The target is the LOR/SDH bifunctional enzyme conserved domain-containing protein: MDYKCTVELKGDIFDTLRLTSVLDEIVDSGCICKIKELKVGEIRADDSYARIKIRSENRKALDDLIESLKKYGATPVKIVSKTIEIQGHIVDSLTLSKILDMIFSNNARCEVQEIKIGLEKKDFSYAKIKISTTNQQIMDNLLEKIIKQGAVLIEQ

The starting design is a 92-residue minibinder: SSLFRAFFEELKQAVKIALFFFFYGVMRKLRKNEKKIQEANELLKKQIREIQKASEEDFEEVLQSNVQEALRFARESGAGDLSDNFLDLLFN

Backbone model:
Amino acid sequence: MDYKCTVELKGDIFDTLRLTSVLDEIVDSGCICKIKELKVGEIRADDSYARIKIRSENRKALDDLIESLKKYGATPVKIVSKTIEIQGHIVDSLTLSKILDMIFSNNARCEVQEIKIGLEKKDFSYAKIKISTTNQQIMDNLLEKIIKQGAVLIEQ
Amino acid sequence: SSLFRAFFEELKQAVKIALFFFFYGVMRKLRKNEKKIQEANELLKKQIREIQKASEEDFEEVLQSNVQEALRFARESGAGDLSDNFLDLLFN
């Protein structure tokens, strides 16, 4: 059984080598990590960001690691995810484009899980998109706008 | 289109993460050389910023330039053996 925790690291994480140190501790603990997001600040290094998913078969090892990573400013975050479905003449109406623009302008992430393009004018197209954010209020506001564009919330 | 833009941003993330892991490996080999570690860190930040700013039109050129500079830095720093893993990560 795998246990999971996502942490985020903000600020001057490169110049202070905090990101490197976090990686060292994760590797040394025997946990497995996957960086989900990485950004270097354009002008100031203190605008940098990393989000890391950490997995372990050992709950105690994971919990001990997460506690130890606090000294580098790594804090647990909850990922909020929702999956939407878009059907219809989505290419002609620019519906998919509008929805993707809404997702990105609200600092959310998306994963296109399925897309089918109708070959004939009367055929419907279909898209299935997973939206992820670290902020429930951002997700709620975003979904309200997206549903008004004709998307349907599938689950969760 | 917006769909291609979404995939392009995910591609940029994958490249930035690959660059980080490459330089992380290089910095681990350079543990005793604080000056070289600082140089690696500065090059890493520069390259990630270049990827973040890259347009769809110039991305391939920016990526190729970054890869060549990263590999050269690793060879000059004594970490040239990491090059094959890096190329596999980027192109697989």
């Amino acid at each position: 059984m795998d246990y999971k925790c996502t942490v985020e690291l903000k600020g001057d994480i490169f110049d202070t080598l905090r990101l490197t140190s976090v990686l060292d501790e994760i590797v040394d603990s025997g946990c497995i990590c996957k960086i989900k997001e990485l950004k270097v600040g354009e002008i100031r290094a203190d605008d940098s960001y990393a989000r890391i998913k950490i997995r372990s078969e050992n709950r105690k090892a994971l919990d001990d690691l997460i506690e130890s990573l606090k000294k580098y400013g790594a804090t647990p975050v909850k990922i909020v995810s929702k999956t939407i479905e878009i059907q219809g003449h989505i290419v002609d109406s620019l519906t998919l484009s509008k929805i993707l623009d809404m997702i990105f302008s609200n600092n959310a992430r998306c994963e296109v899980q399925e897309i089918k393009i109708g070959l004939e004018k009367k055929d419907f197209s279909y898209a299935k998109i997973k939206i992820s954010t670290t902020n429930q209020q951002i997700m709620d506001n975003l979904l309200e706008k997206i549903i008004k564009q004709g998307a349907v919330l599938i689950e969760q | 289109s917006s769909l291609f833009r979404a995939f392009f941003e995910e591609l940029k993330q994958a490249v930035k993460i690959a660059l980080f892991f490459f330089f992380y490996g290089v910095m681990r080999k350079l543990r005793k050389n604080e000056k070289k570690i600082q140089e690696a860190n500065e090059l890493l930040k520069k390259q990630i910023r270049e990827i973040q700013k890259a347009s769809e039109e110039d991305f391939e050129e920016v990526l190729q330039s970054n890869v060549q500079e990263a590999l050269r830095f690793a060879r000059e720093s004594g970490a040239g053996d990491l090059s094959d893993n890096f190329l596999d990560l980027l192109f697989n």

Binder helix 1 runs from target Leu96 and Leu100, past the strand carrying Ile35 and Leu38, to Leu23 and Asp24. Binder helix 2 covers target Phe14 and Val40. All structures and outcomes here are computed rather than measured, so real binding may differ.

## Helix 1 side chains

What do F7M, Q13K and F20R do together? The mutant underperforms badly in silico, and the starting design remains the current lead. No reliable complex emerges, so the new contacts are unknown. Binder Phe20 normally rests against target Leu19, Leu23, Ile35 and Leu38, probably a poor setting for arginine's charge, although the other mutations may contribute.

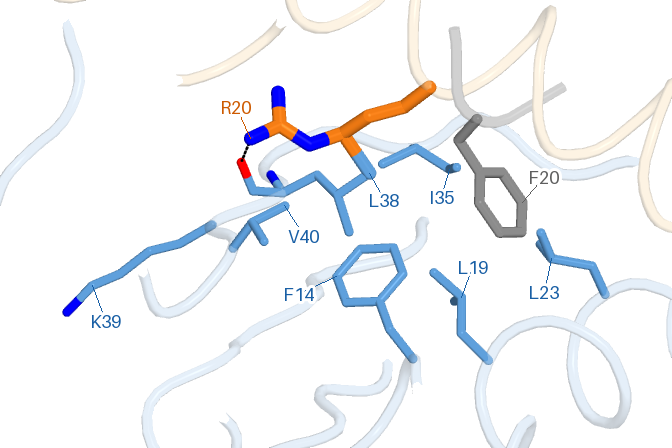
F20R near target Leu19, Leu23 and Leu38, with the old side chain gray, the new one orange and target residues blue. In every panel, a dashed line is a polar contact in that particular model; the text follows the consensus of the predictions, so the two can differ.

## Along helix 2

How does a mutant with N41S, L44A and K53R fare? Predicted affinity is higher, and it becomes the current lead. Binder Ser41 keeps the hydrogen bond to target Phe14's backbone, while positions 41 and 44 stop packing against that residue and binder Phe20 now reaches it. Binder Arg53 replaces simple contact with target Glu42 with a salt bridge and a backbone hydrogen bond. Either rearrangement could help.

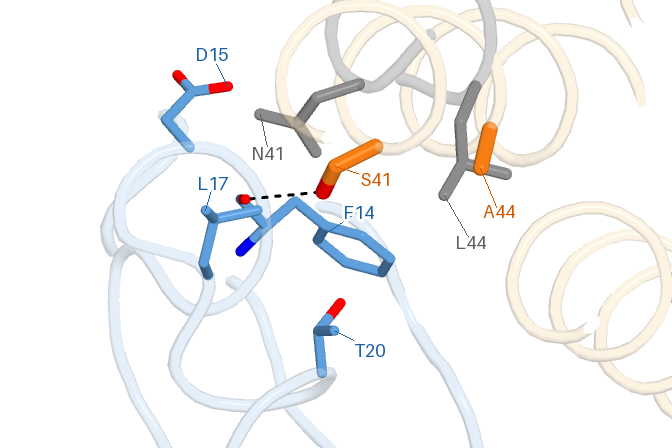
N41S and L44A beside target Phe14, Asp15 and Leu17.

## Histidine at 24

What follows from Y24H in helix 1? It is predicted to be tolerated, without displacing the current lead. Like tyrosine, histidine touches target Thr20 and Leu23 and hydrogen-bonds to Asp24. Tyrosine's hydrogen bonds to the target backbone disappear at little apparent cost.

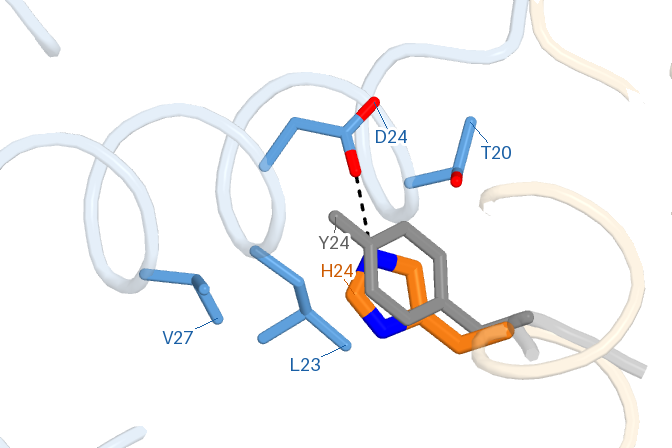
Y24H beside target Thr20, Leu23 and Asp24.

## Aromatic rings

What happens with Q13Y, M27Y and I48F? Predicted affinity is much lower, and the mutant is dropped. In the current lead, binder Gln13 hydrogen-bonds to target Leu38's backbone, binder Met27 touches target Thr20, and binder Ile48 meets target Phe14, Leu38 and Val40. Bulky rings may crowd these sites, but the mutant cannot be placed reliably enough to tell.

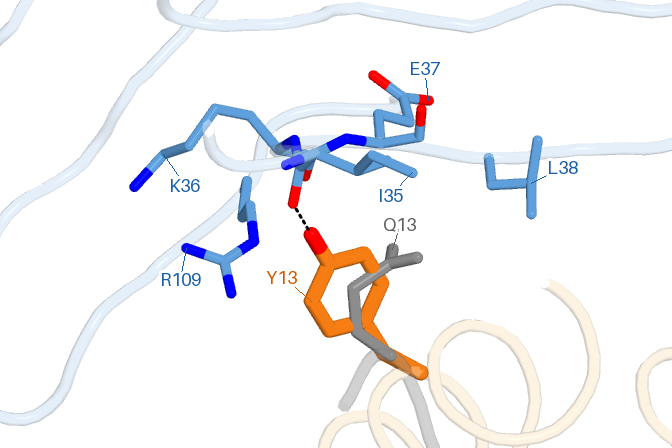
Q13Y near target Glu37, Leu38 and Arg109.

## Positions 3, 17 and 91

How do L3E, I17L and F91Y affect the complex? They are predicted to destabilize it and are discarded. Binder position 3 leaves target Leu96 and Ile115 for Ser97, plausibly because glutamate suits that nonpolar patch poorly. Binder Leu17 adds contact with target Leu38, but binder Gln13 loses its hydrogen bond there. Position 91, in binder helix 4, has no lasting target contact either way.

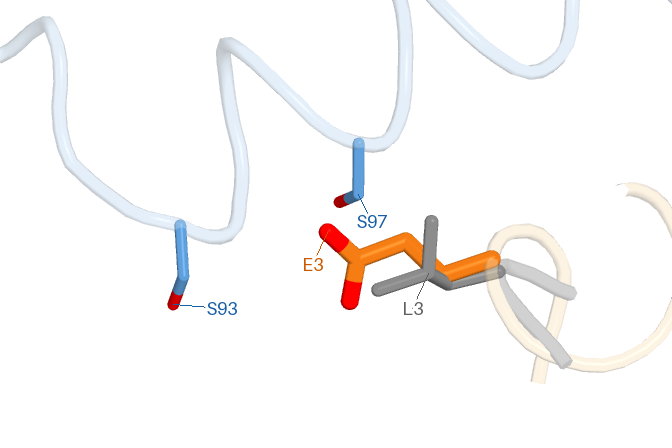
L3E near target Ser93 and Ser97, with the old binder overlaid on the new pose.

## Positions 3, 13 and 91

What about L3S, Q13L and F91L? This mutant underperforms in silico, so the current lead stays. Binder Ser3 also gives up target Leu96 and Ile115. Binder Leu13 still touches target Glu37, but its side chain cannot hydrogen-bond to Leu38's backbone. The previous mutant shares both losses, suggesting that at least one matters.

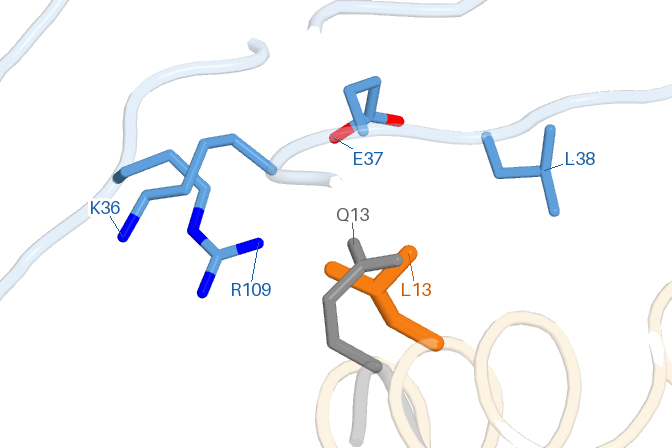
Q13L beside target Glu37, Leu38 and Arg109.

## Charge at 10

Does E10Q in helix 1 make a difference? Predicted affinity is essentially unchanged, and the current lead stands. Glutamate's salt bridge with target Arg109 gives way to contact with target Glu111 and a hydrogen bond to Val112's backbone, apparently an even trade.

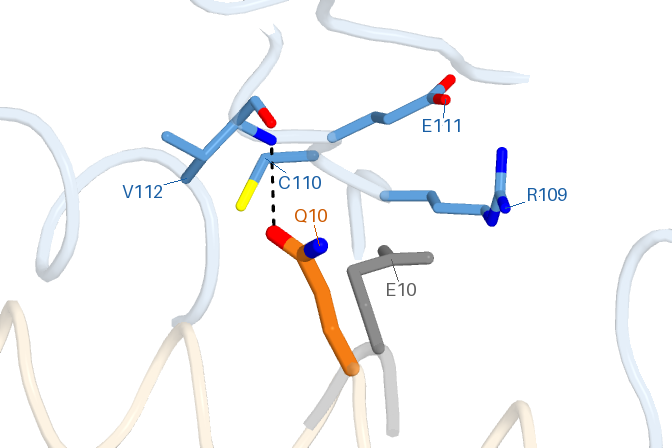
E10Q beside target Arg109, Glu111 and Val112.

## Moving arginines

What is the effect of R28M, E42R and R53V? The mutant performs comparably in silico and is not kept. Binder Arg42 turns a like-charge pairing with target Asp15 into a salt bridge. Meanwhile, binder position 28 loses its bridges to target Asp24 and Asp28, and position 53 its bridge to target Glu42. Gain and loss may cancel, or all may be small.

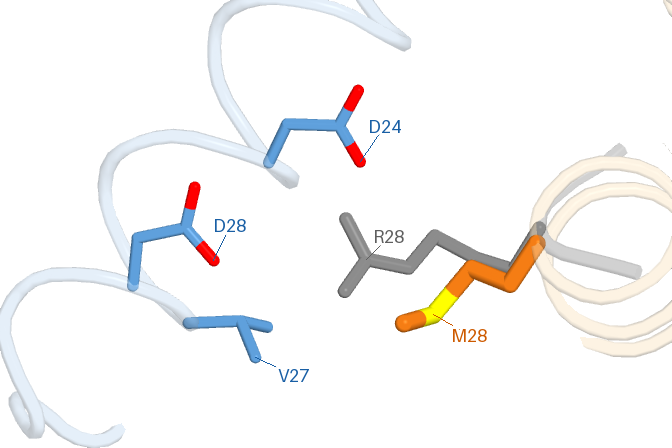
R28M near target Asp24, Val27 and Asp28.

## Redistributing bulk

How do K16F, Q38A and I48G fare? They are predicted to be tolerated, and the current lead is retained. Shortening binder positions 38 and 48 removes most of their contacts, including a hydrogen bond to target Asp15. Binder Phe16 loses lysine's hydrogen bond but covers target Phe14, Leu38, Lys39 and Val40, perhaps standing in for the missing isoleucine.

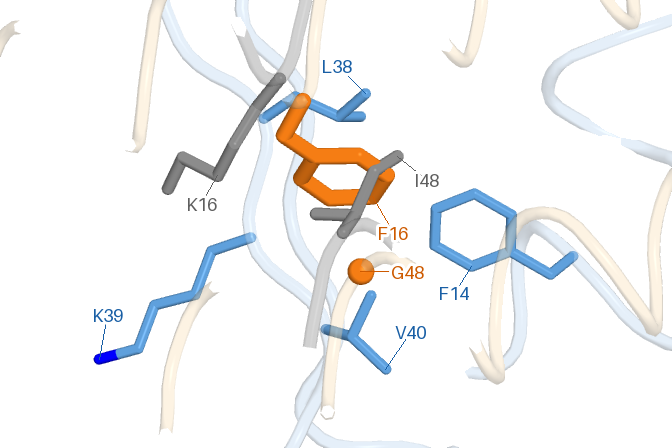
K16F and I48G around target Phe14, Leu38 and Val40.

## Polar residues on helix 1

What if E10Q comes with F21E and M27Q? The combination is predicted to stabilize the complex and becomes the current lead. Binder position 21 trades nonpolar contact with target Ile35 for a salt bridge to Lys34. Binder Gln27 adds a hydrogen bond to target Thr20, and binder Gln10 again bonds to target Val112's backbone. Since E10Q alone is neutral, the gain probably involves one or both of its companions.

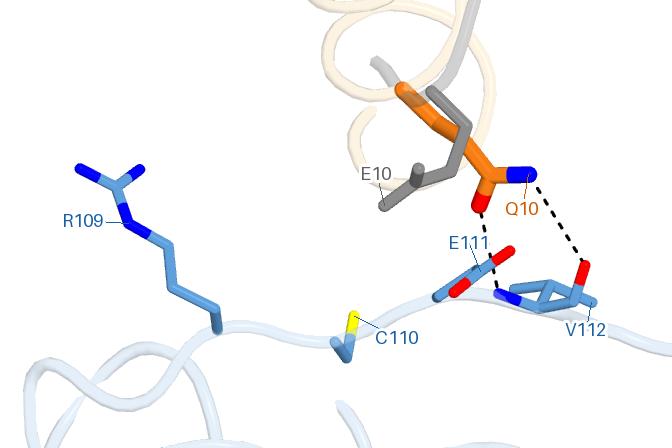
E10Q with target Arg109, Glu111 and Val112.

## Methionine at 24

How does Y24M compare? It is predicted to be severely damaging and is rejected. Methionine still touches target Thr20 and Leu23 but loses all of tyrosine's hydrogen bonds, and binder Gln27 lets go of target Thr20. The earlier tolerance of histidine suggests that this site favors a ring able to hydrogen-bond to target Asp24.

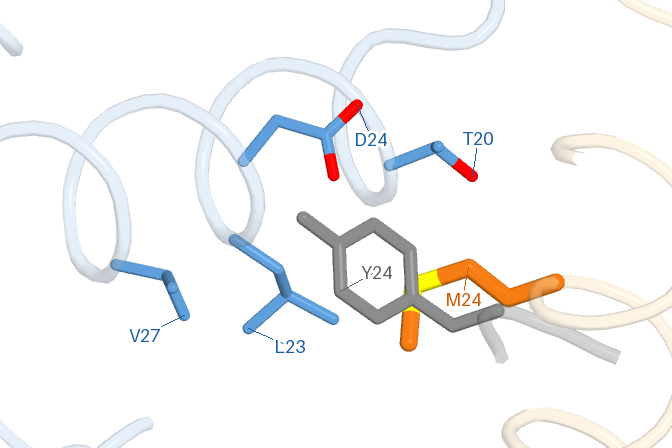
Y24M beside target Thr20, Leu23 and Asp24.

## Alanine at 28

What does R28A do? The mutant roughly matches the current lead in silico and is not adopted. Alanine gives up salt bridges to target Asp24 and Asp28 and contact with Val27. These appear dispensable, perhaps because water competes well for charged groups.

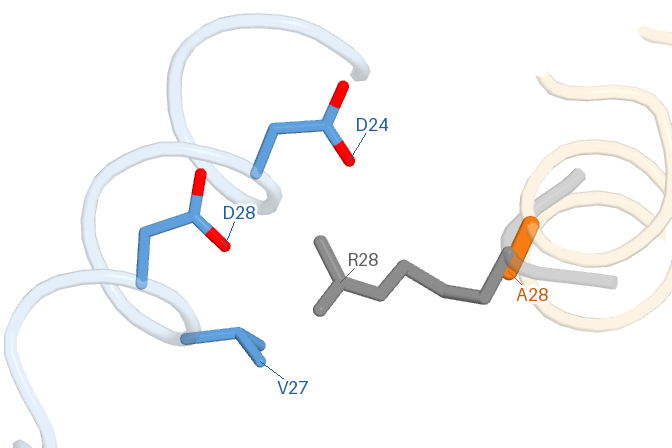
R28A near target Asp24, Val27 and Asp28.

## A loop position

Does S55T change anything? Predicted affinity stays about level, so serine remains. Neither side chain at this binder loop position makes a lasting contact with the target.

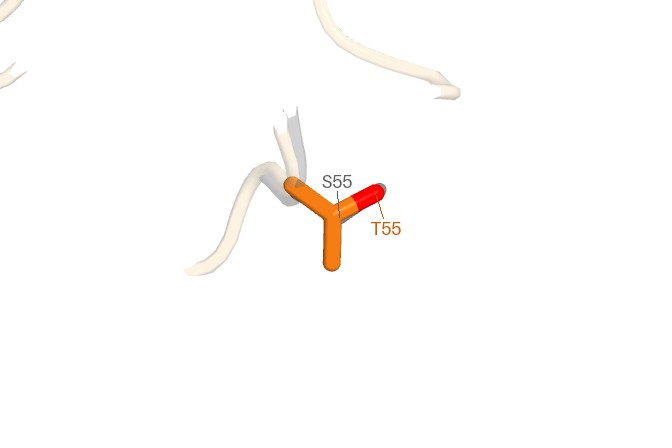
S55T, with no target residue close enough to draw.

## Valine at 37

What comes of I37V in helix 2? It is predicted to be neutral and is not carried forward. Valine is one carbon smaller but still reaches target Leu17, so either branched side chain seems adequate.

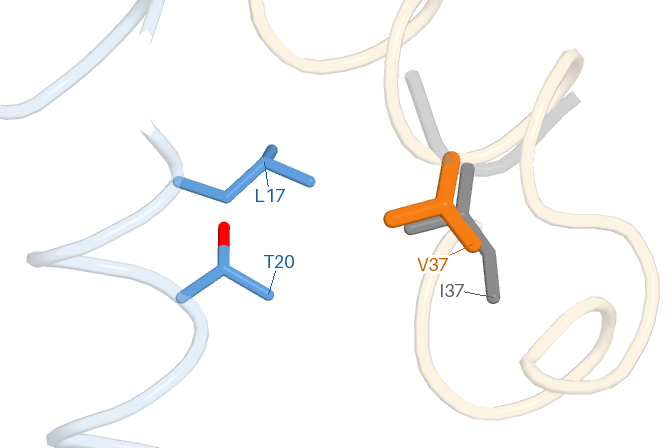
I37V beside target Leu17 and Thr20.

## Leucine at 7

How does F7L in helix 1 fare? The mutant outperforms the current lead in silico and replaces it. Leucine keeps contact with target Val112 but loses Ile115, while binder Gln10 now also rests against target Val112. A smaller side chain may let the helix settle against this strand, though the contacts do not clearly explain the gain.

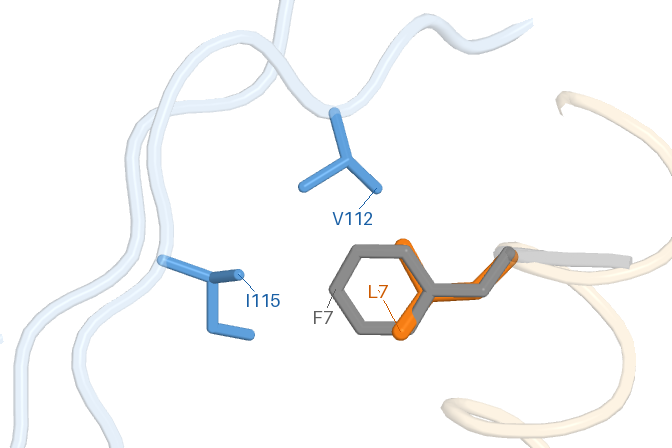
F7L beside target Val112 and Ile115.

## Positions 2, 37 and 52

What do S2R, I37V and Q52L do together? They are predicted to destabilize the complex greatly and are discarded. Binder Arg2 gains a salt bridge to target Asp101 and contact with Phe104. However, binder Leu52 loses glutamine's hydrogen bonds to target Val40 and Glu42, and binder Gln13 and Lys16 lose theirs to target Leu38. I37V alone is neutral on the previous lead, which points to S2R, Q52L or both.

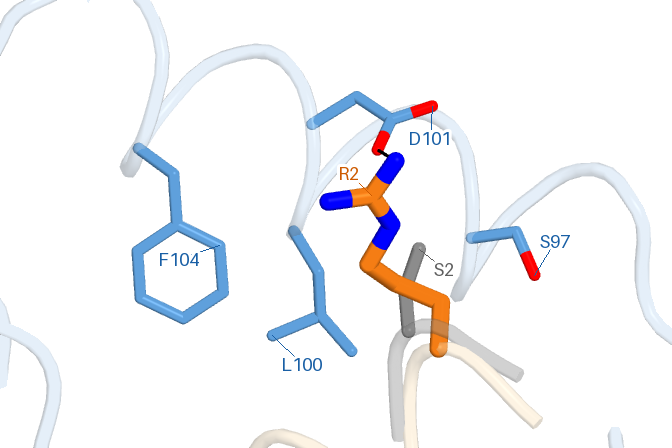
S2R near target Ser97, Asp101 and Phe104.

## What the predictions favor

The best design carries F7L, E10Q, F21E, M27Q, N41S, L44A and K53R, and far outperforms the start in silico: SSLFRALFEQLKQAVKIALFEFFYGVQRKLRKNEKKIQEASELAKKQIREIQRASEEDFEEVLQSNVQEALRFARESGAGDLSDNFLDLLFN

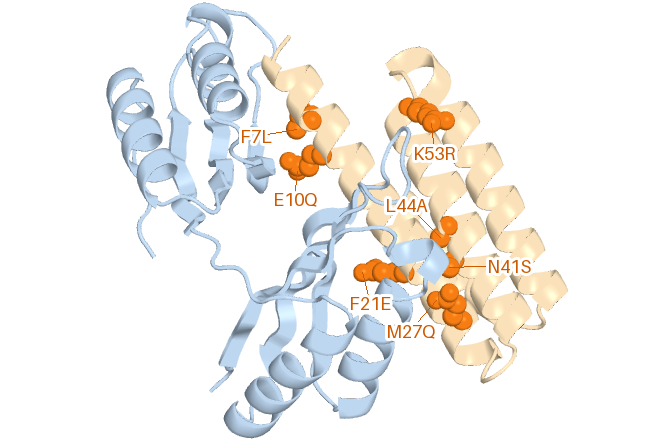
The final complex, with the target pale blue, the binder pale orange and side chains that differ from the start as orange spheres.

The predictions favor nonpolar packing bordered by hydrogen bonds. Single mutations give the clearest guidance: binder position 24 prefers a hydrogen-bonding ring facing target Asp24, and position 7 prefers leucine to phenylalanine beside target Val112. Combined mutations suggest keeping binder Leu3 and Phe20 on their hydrophobic patches, and binder Gln13 and Gln52 bonded to the target backbone at Leu38 and Val40. Binder Glu21, Gln27 and Arg53, which pair with target Lys34, Thr20 and Glu42 respectively, belong to favorable combinations, though none is tested alone.

Binder positions 28, 37 and 55 tolerate the substitutions tried. The predictions argue against methionine at 24 and, less certainly, against charge on the hydrophobic patches, several added rings at once, and leucine in place of the glutamines that hold the target's backbone.